User: Here is the target, a THUMP domain-containing protein from the Bacteroidota/Chlorobiota group: MQSQSLFTRMTGKNVLMSFTGPFDTEVLSIFGKNIENSISQNKKLNKTIFKVFIELAQNVSYYSLEKEMTKKGEKAGVGTFIIQDFNDYYYFVLGNPIDERHEAILRDKCSRINSYDRDGLRAYKRELRKLPPGERGTGNIGLVQAALVSRNPLDYTFIEINDSQSFYIVAVKINKD

And here is the starting minibinder, 71 residues long: HLKTDLSFEQRDKVLALIFALTRGHNQKVIDAAKKFHNGEISPDELLERLRGISPSLQRTVDQARKVLERF

Modelled complex:
């Protein structure tokens, strides 16, 4: 599953939303409201999509190796997201630069998430909630929540740019039904 | 110069990076990427085509070149 072509999926049609830049509070609020209110005609589905967006976008904001100070004085992680509308699903793609230490953490977490069935994912989420706030961080639970909500494994890859940096890409497929 | 006998995984990775760094839908970028994915153009030709599409793609080209050089 992890070896499937991420590029092929990313070049699908019907980009609904995209953003590249610092993922500050305003960006999360504006795109979050658009998703919750109007991304589809199904209010329950919109809430599902909103939850996935917020969890994954917060990870970019907090953990991106590249940070920027915005006009409002907020320091936020720089990255990108793309949301695509396919016939049977929405496809969320998020990416940001990371260092070698964060790559090791994310490789372990993504691999563990994809190894679990739904009961295992729920148990893993409960385990993470018991950790001290610094260790469990919102971002650590967010990938598990995205996998649970989507009912699909995470698509992810790490692209080495140099000895100290990689570009991390995660994609989540959210079924419309 | 850049290695031309790339694996499927190597081509997939550099193309995923290019798409992630390219804002919005850009059919010219997608068209060039598909040709590279199919082996119709070399890595050098891919980067040249991307640079020719828009000056705004220069960072994308630079990052893709770094990845390709490590292969």
């Amino acid at each position: 599953m992890q070896s499937q072509s991420l590029f092929t999926r990313m070049t699908g049609k019907n980009v609904l939303m995209s953003f590249t830049g610092p993922f500050d509070t305003e960006v999360l609020s504006i795109f979050g409201k658009n998703i919750e209110n109007s991304i589809s005609q199904n209010k329950k589905l919109n809430k599902t999509i909103f939850k996935v967006f917020i969890e994954l976008a917060q990870n970019v904001s907090y953990y991106s190796l590249e940070k920027e100070m915005t006009k409002k004085g907020e320091k936020a992680g720089v990255g990108t997201f793309i949301i695509q509308d396919f016939n049977d699903y929405y496809y969320f793609v998020l990416g940001n630069p990371i260092d070698e230490r964060h790559e090791a953490i994310l490789r372990d977490k993504c691999s563990r998430i994809n190894s679990y069935d739904r009961d295992g994912l729920r148990a893993y989420k409960r385990e993470l909630r018991k950790l001290p706030p610094g260790e469990r961080g919102t971002g650590n639970i967010g990938l598990v929540q995205a996998a649970l909500v989507s009912r699909n494994p995470l698509d992810y890859t790490f692209i080495e740019i140099n000895d100290s940096q990689s570009f991390y890409i995660v994609a989540v497929k959210i079924n419309k039904d | 110069h850049l290695k031309t006998d790339l694996s499927f995984e190597q081509r997939d990775k550099v193309l995923a990076l290019i798409f992630a760094l390219t804002r919005g839908h850009n059919q010219k970028v997608i068209d060039a990427a598909k040709k590279f994915h199919n082996g119709e153009i070399s890595p050098d030709e891919l980067l040249e085509r991307l640079r020719g599409i828009s000056p705004s793609l220069q960072r994308t080209v630079d990052q893709a070149r770094k990845v390709l050089e490590r292969f």

Where do they meet?

Reply: The binder's first helix lies across target strands bearing Ile82, Ile159, Phe167 and Ile169, and against Leu6, Phe7 and Met10 near the target's N-terminus. The following loop reaches target Thr20, the second helix meets target Phe7, and the fourth covers target Ile159 to Asp163.

All structures and outcomes here come from computation, not from experiment. Each trial is compared with the template, meaning the best design so far.

User: What happens on changing binder Arg59 to Tyr?

Reply: Arg59, in the fourth helix, forms a salt bridge with target Glu66. Predicted affinity falls sharply with this mutation, and the starting design remains the template. The variant cannot be placed reliably on the target, so its contacts are unknown, but losing the charge pair is a plausible cause.

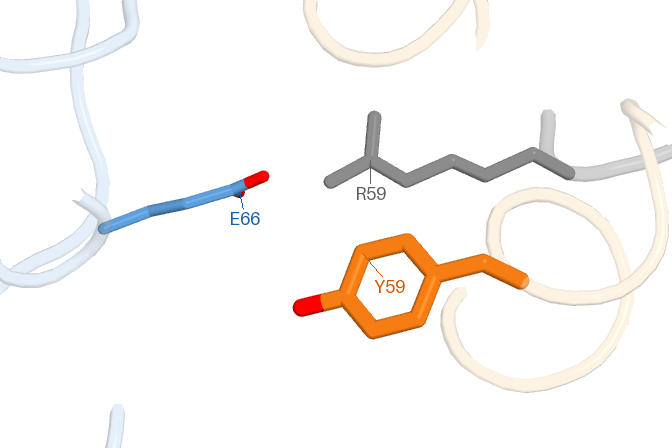
Arg59 to Tyr beside target Glu66, with the old side chain in gray, the new one in orange and target residues in blue. Each close-up shows one of several predicted models, with close polar atoms joined by dashes; the discussion ignores those that don't recur across predictions.

User: And Val67 to Tyr, in the same helix?

Reply: Val67 rests against target Ile159 and Ile161. The mutation is predicted to be very damaging and is dropped. No trustworthy bound arrangement emerges, though a large aromatic ring may simply not fit where the compact valine sits.

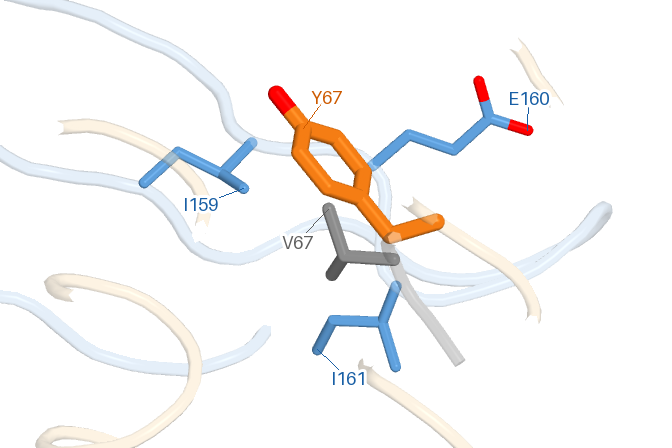
Val67 to Tyr, with target Ile159, Glu160 and Ile161.

User: What about binder His25 to Gln?

Reply: His25 lies in the loop after the first helix and has no lasting contact with the target. The variant outperforms the template in silico and takes its place. Gln25 only grazes target Val15 and Ser18. Nearby, binder Arg23 gains packing and a hydrogen bond with target Ser18 while losing its bond to the backbone of target Thr20. The benefit may come from the loop settling differently.

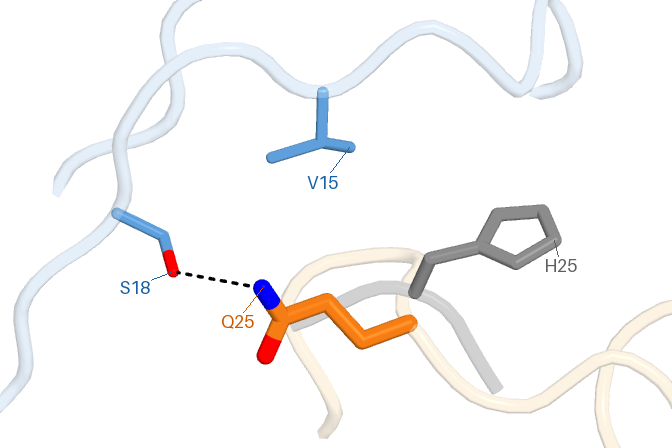
His25 to Gln, near target Val15 and Ser18.

User: With Gln25 in place, how does binder Lys13 to Arg fare?

Reply: This first-helix lysine hydrogen-bonds to the backbone of target Phe158 and leans on Ile159, close to the like charge of target Arg107. Predicted affinity falls, so the lysine stays. Arginine only brushes target Thr157, Phe158 and Ile159. It keeps the charge, but its broader tip seems less suited to making the backbone hydrogen bond.

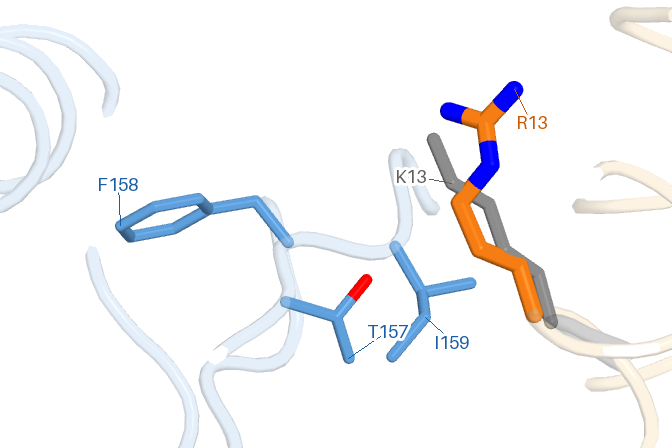
Binder Lys13 to Arg, with target Thr157, Phe158 and Ile159.

User: Back in the binder's loop, what does Gln25 to Asn do?

Reply: Gln25 is in faint contact with target Val15 and Ser18. Shortening it is predicted to be tolerated, without a gain, and the template keeps glutamine. Asn25 hydrogen-bonds to target Ser18, and binder Gln27 meets target Lys13, but these additions apparently count for little.

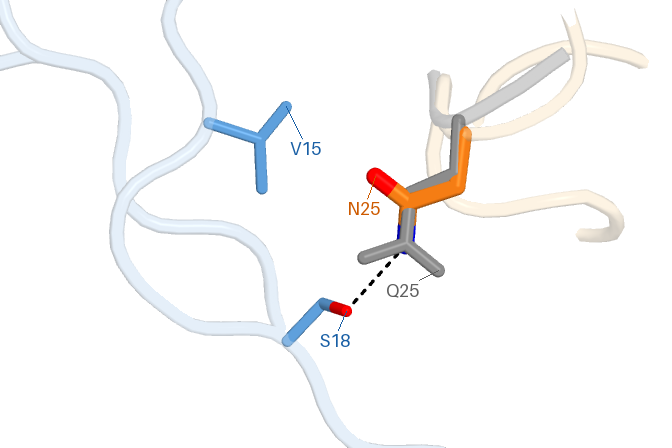
Gln25 to Asn, beside target Val15 and Ser18.

User: How about Leu17 to Phe, in the binder's first helix?

Reply: Leu17 sits against target Ile159 and Phe167. Predicted affinity is about the same, so leucine is retained. The ring keeps both partners and adds target Ile161, while binder Leu21 loses its contact with target Phe167. One hydrophobic contact may just be replacing another.

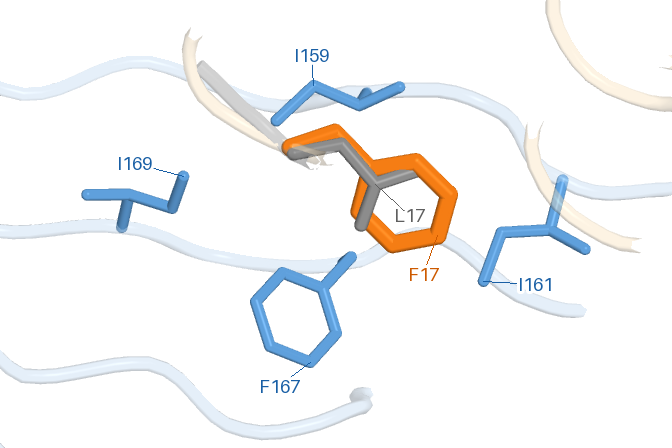
Leu17 to Phe, among target Ile159, Ile161, Phe167 and Ile169.

User: What follows from reversing a charge, binder Arg23 to Glu?

Reply: In the template, this loop arginine hydrogen-bonds to target Ser18 and Thr20 and lies against both, as well as target Phe19 and Ile82. The mutation is predicted to be advantageous, and Glu23 joins Gln25 in the template. Glutamate keeps the same partners except Ile82. With no new partner to explain the gain, one possibility is that a shorter side chain, or one without positive charge, suits this strand better.

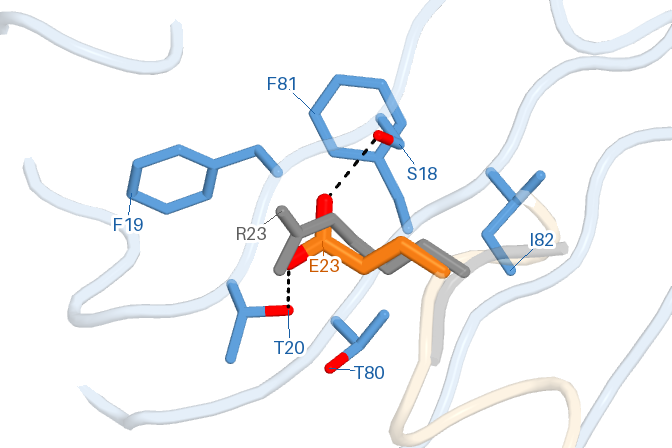
Arg23 to Glu, with target Ser18, Phe19, Thr20 and Ile82.

User: And binder Leu21 to Val?

Reply: Leu21, late in the first helix, touches target Phe167. The variant underperforms by a wide margin in silico and is set aside. Valine still reaches Phe167, though binder Phe19 loses touch with target Gln84. These small shifts hardly explain so large an effect. Valine's shorter reach and lower preference for helices may both contribute.

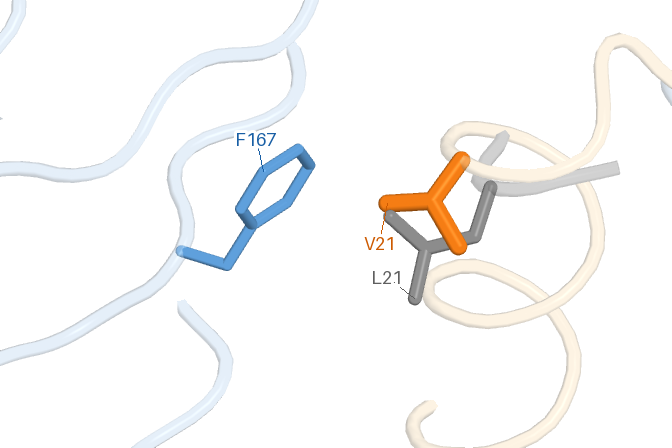
Leu21 to Val, next to target Phe167.

User: What does the trial of binder Ala33 to Trp show?

Reply: Ala33, in the second helix, sits against target Phe7. Predicted affinity falls steeply, and the template is unchanged. The modelling gives no dependable placement for this variant. Tryptophan probably needs far more room than the target's ring leaves.

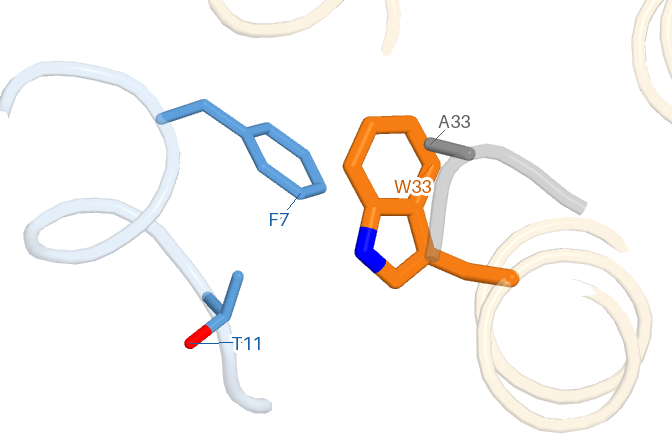
Ala33 to Trp, laid onto the earlier design's pose, with target Phe7 and Thr11.

User: What about another binder alanine, Ala20 to Val?

Reply: From the first helix, Ala20 only just reaches target Thr80, Ile82, Phe167 and Ile169. Predicted affinity rises, and Val20 is carried forward. Valine nestles against Thr80, Phe167 and Ile169, which suggests that it fills a largely hydrophobic gap. Elsewhere, binder Leu15 gains contact with target Met10, and binder Lys34 hydrogen-bonds to that residue's backbone. Binder Leu17 and Ala33 lose touch with target Ile159 and Phe7, respectively.

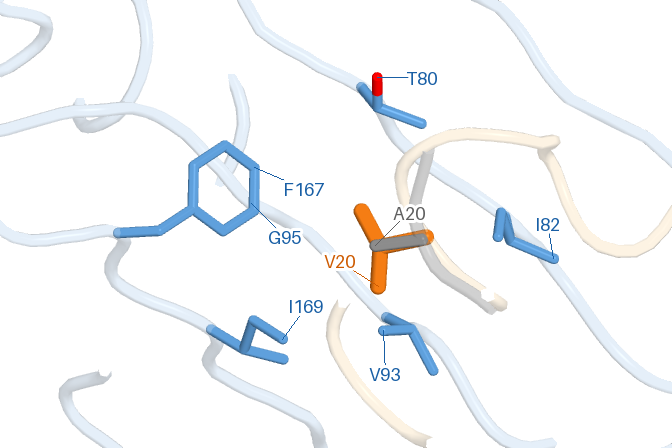
Ala20 to Val, among target Thr80, Ile82, Phe167 and Ile169.

User: One helical turn away, what does Ala16 to Glu do?

Reply: Ala16 lightly touches target Leu6, Met10 and Ile169. The variant comes out level with the template in silico and is not adopted. Glu16 lies against target Leu6 and forms a salt bridge with target Arg9. The cost of bringing a charge near hydrophobic residues may cancel the benefit of that pairing.

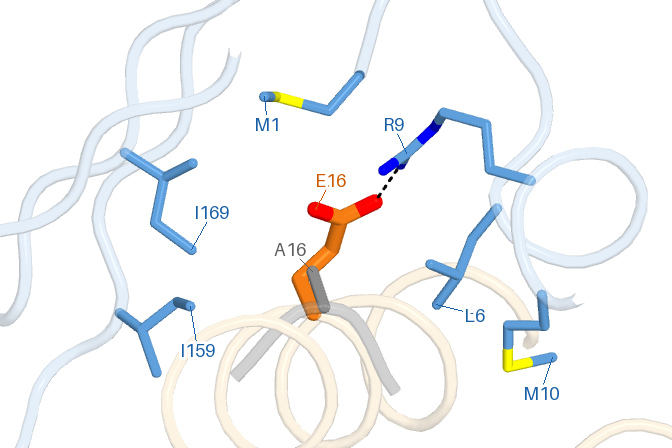
Ala16 to Glu, with target Leu6, Arg9, Met10 and Ile169.

User: How does binder Arg70 to Tyr compare?

Reply: Arg70, in the fourth helix, runs along target Glu160, Ile161 and Asn162 and forms salt bridges with Glu160 and Asp163. The swap is predicted to be tolerated but no better, so arginine remains. Tyrosine covers the same stretch and both touches and hydrogen-bonds to Asp163, which likely makes up for the lost salt bridges.

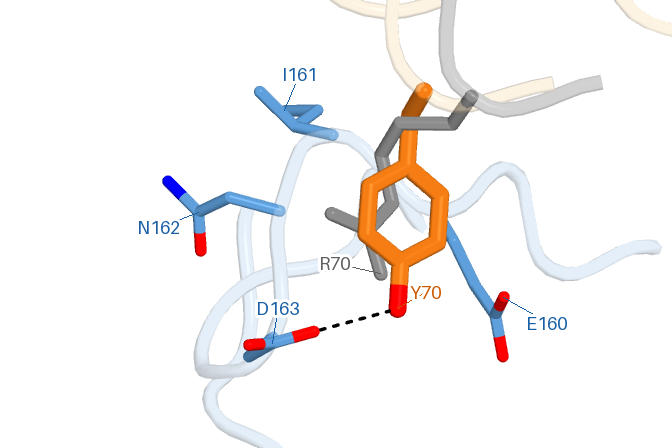
Arg70 to Tyr, along target Glu160, Ile161, Asn162 and Asp163.

User: What happens with binder Val20 to Phe?

Reply: Val20 contacts target Thr80, Phe167 and Ile169. Phenylalanine underperforms in silico, leaving valine in the template. The ring extends to target Val93, Leu94 and Gly95 but gives up Phe167. Binder Leu15 and Lys34 lose their contacts with target Met10, and binder Glu23 loses its hydrogen bond to the backbone of target Phe19. The extra bulk appears to shift how the binder sits.

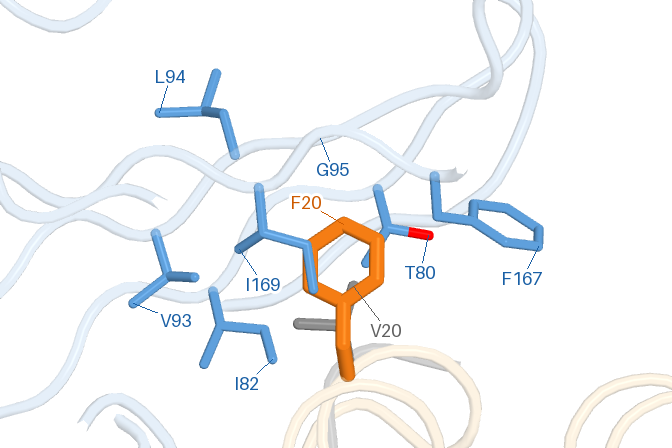
Val20 to Phe, with target Thr80, Val93, Leu94, Gly95, Phe167 and Ile169.

User: And Gln25 to Asp, in the binder's loop?

Reply: In the current template, Gln25 hydrogen-bonds to target Ser18. Predicted affinity hardly moves, and glutamine stays. Asp25 makes no persistent contact with the target, so that bond seems dispensable. Since asparagine also matches glutamine, direct contacts do not readily explain the earlier advantage over histidine.

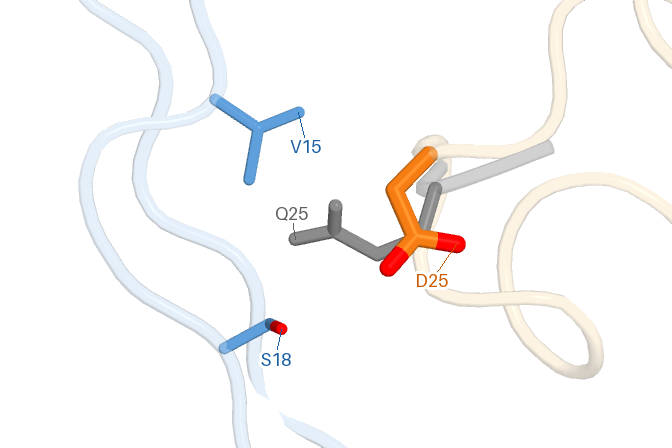
Gln25 to Asp, near target Val15 and Ser18.

User: What is the effect of binder Asp12 to Tyr?

Reply: Asp12, in the first helix, now only skims target Leu6 and Phe7. The mutation is predicted to be neutral and is not kept. Tyrosine spreads over target Ser3, Leu6, Phe7, Met10 and Thr157. The contacts leave it unclear why this broader footprint brings no gain.

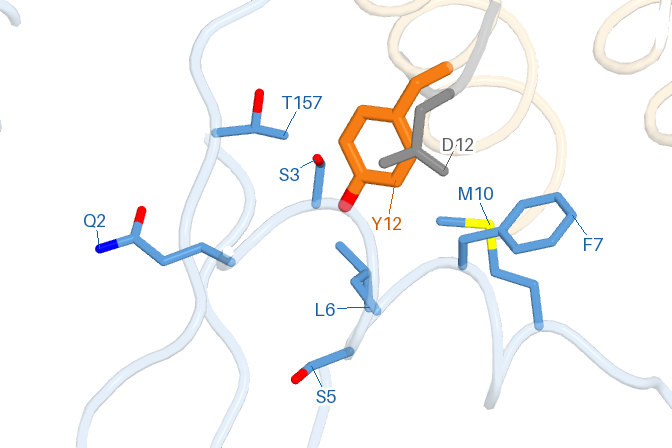
Asp12 to Tyr, with target Ser3, Leu6, Phe7, Met10 and Thr157.

User: How about the binder's Phe19 to Asp?

Reply: This first-helix ring lies against target Met10, Thr11, Ile82 and Gln84. Replacing it is predicted to be severely damaging, so the template stands. Of those partners, aspartate keeps only Met10, and binder Glu23 and Lys34 lose their hydrogen bonds to the target's backbone. The likely cause is the exchange of a large hydrophobic surface for a small charged group in a mostly nonpolar spot.

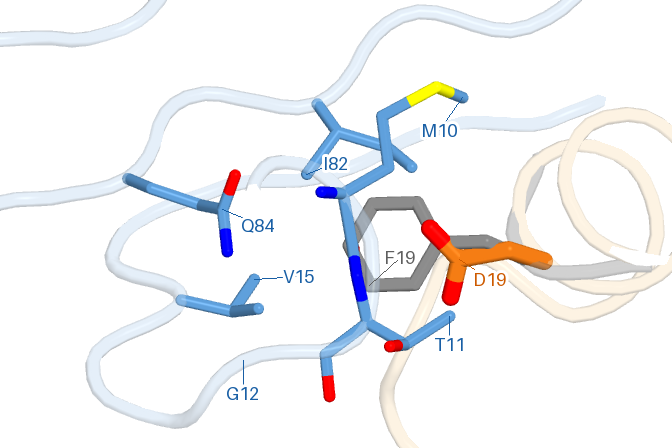
Binder Phe19 to Asp, among target Met10, Thr11, Ile82 and Gln84.

User: What does binder Glu23 to Asn do?

Reply: Glu23 lies along target Ser18, Phe19 and Thr20, hydrogen-bonding to the serine, the threonine and the phenylalanine's backbone. The two designs perform alike in silico, and Glu23 is retained. Asparagine preserves the bonds to Ser18 and Thr20. Negative charge therefore seems unnecessary, and a polar side chain smaller than arginine may be enough.

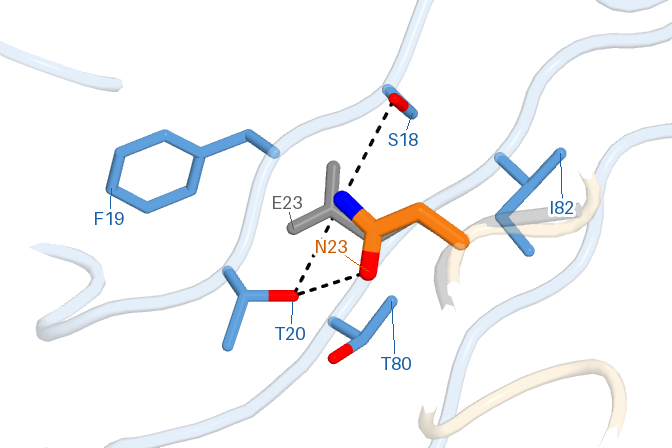
Glu23 to Asn, beside target Ser18, Phe19 and Thr20.

User: How does binder Leu17 to Phe behave now that Val20 and Glu23 are present?

Reply: Here Leu17 touches only target Phe167. Predicted affinity again holds steady, and leucine stays. The ring adds target Ile159 and Ile161, but binder Leu21 once more loses Phe167, and binder Arg59 loses its salt bridge with target Glu66. Gains and losses may balance. This also suggests that the missing bridge alone does not account for the result of Arg59 to Tyr.

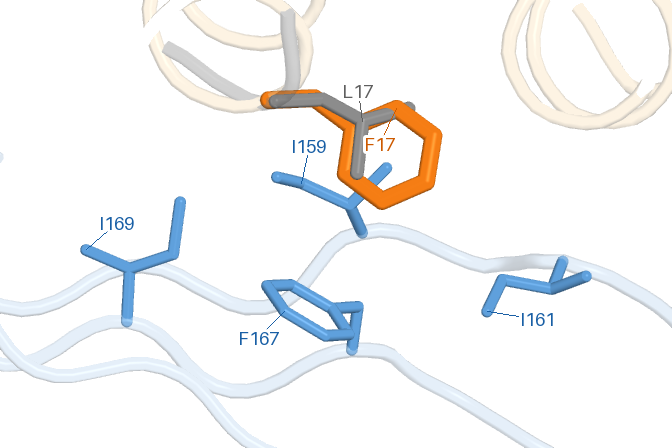
Leu17 to Phe, with target Ile159, Ile161, Phe167 and Ile169.

User: Which design is best overall?

Reply: It is the one combining His25 to Gln, Arg23 to Glu and Ala20 to Val. It far outperforms the starting design in silico, and its interface is predicted with confidence.

Its sequence is: HLKTDLSFEQRDKVLALIFVLTEGQNQKVIDAAKKFHNGEISPDELLERLRGISPSLQRTVDQARKVLERF

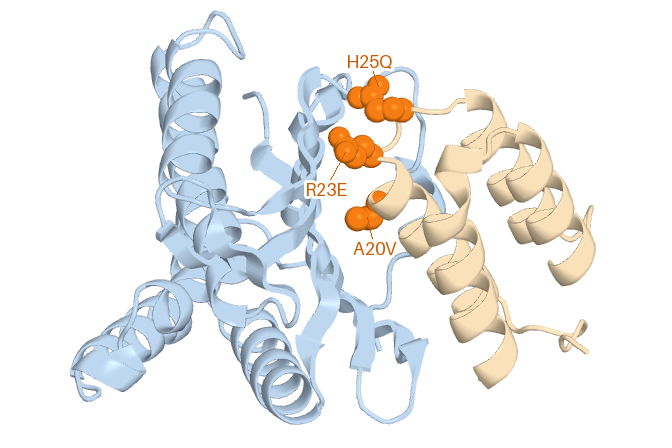
The whole final complex, with the target in pale blue, the binder in pale orange and the side chains that differ from the start as orange spheres.

User: So what does this target want from a binder?

Reply: The predictions favor a hydrophobic center on the binder's first helix: an aromatic Phe19 against target Met10 and Ile82, a medium-sized Val20 against target Thr80, Phe167 and Ile169, and Leu21 on target Phe167. Size appears to matter, since valine at position 20 does better than either alanine or phenylalanine.

Around that center, they favor binder Lys13 bonding to the backbone of target Phe158, and glutamate or asparagine at binder position 23 bonding to target Ser18 and Thr20. Binder position 25 takes glutamine, asparagine or aspartate about equally, and positions 12, 16, 17 and 70 accept the substitutions tried, with added contacts bringing no rise in predicted affinity.

On the binder, the predictions argue most strongly against large aromatics in place of Ala33 or Val67, tyrosine in place of Arg59, aspartate at 19 and valine at 21. They also disfavor arginine at 13 or 23 and histidine at 25.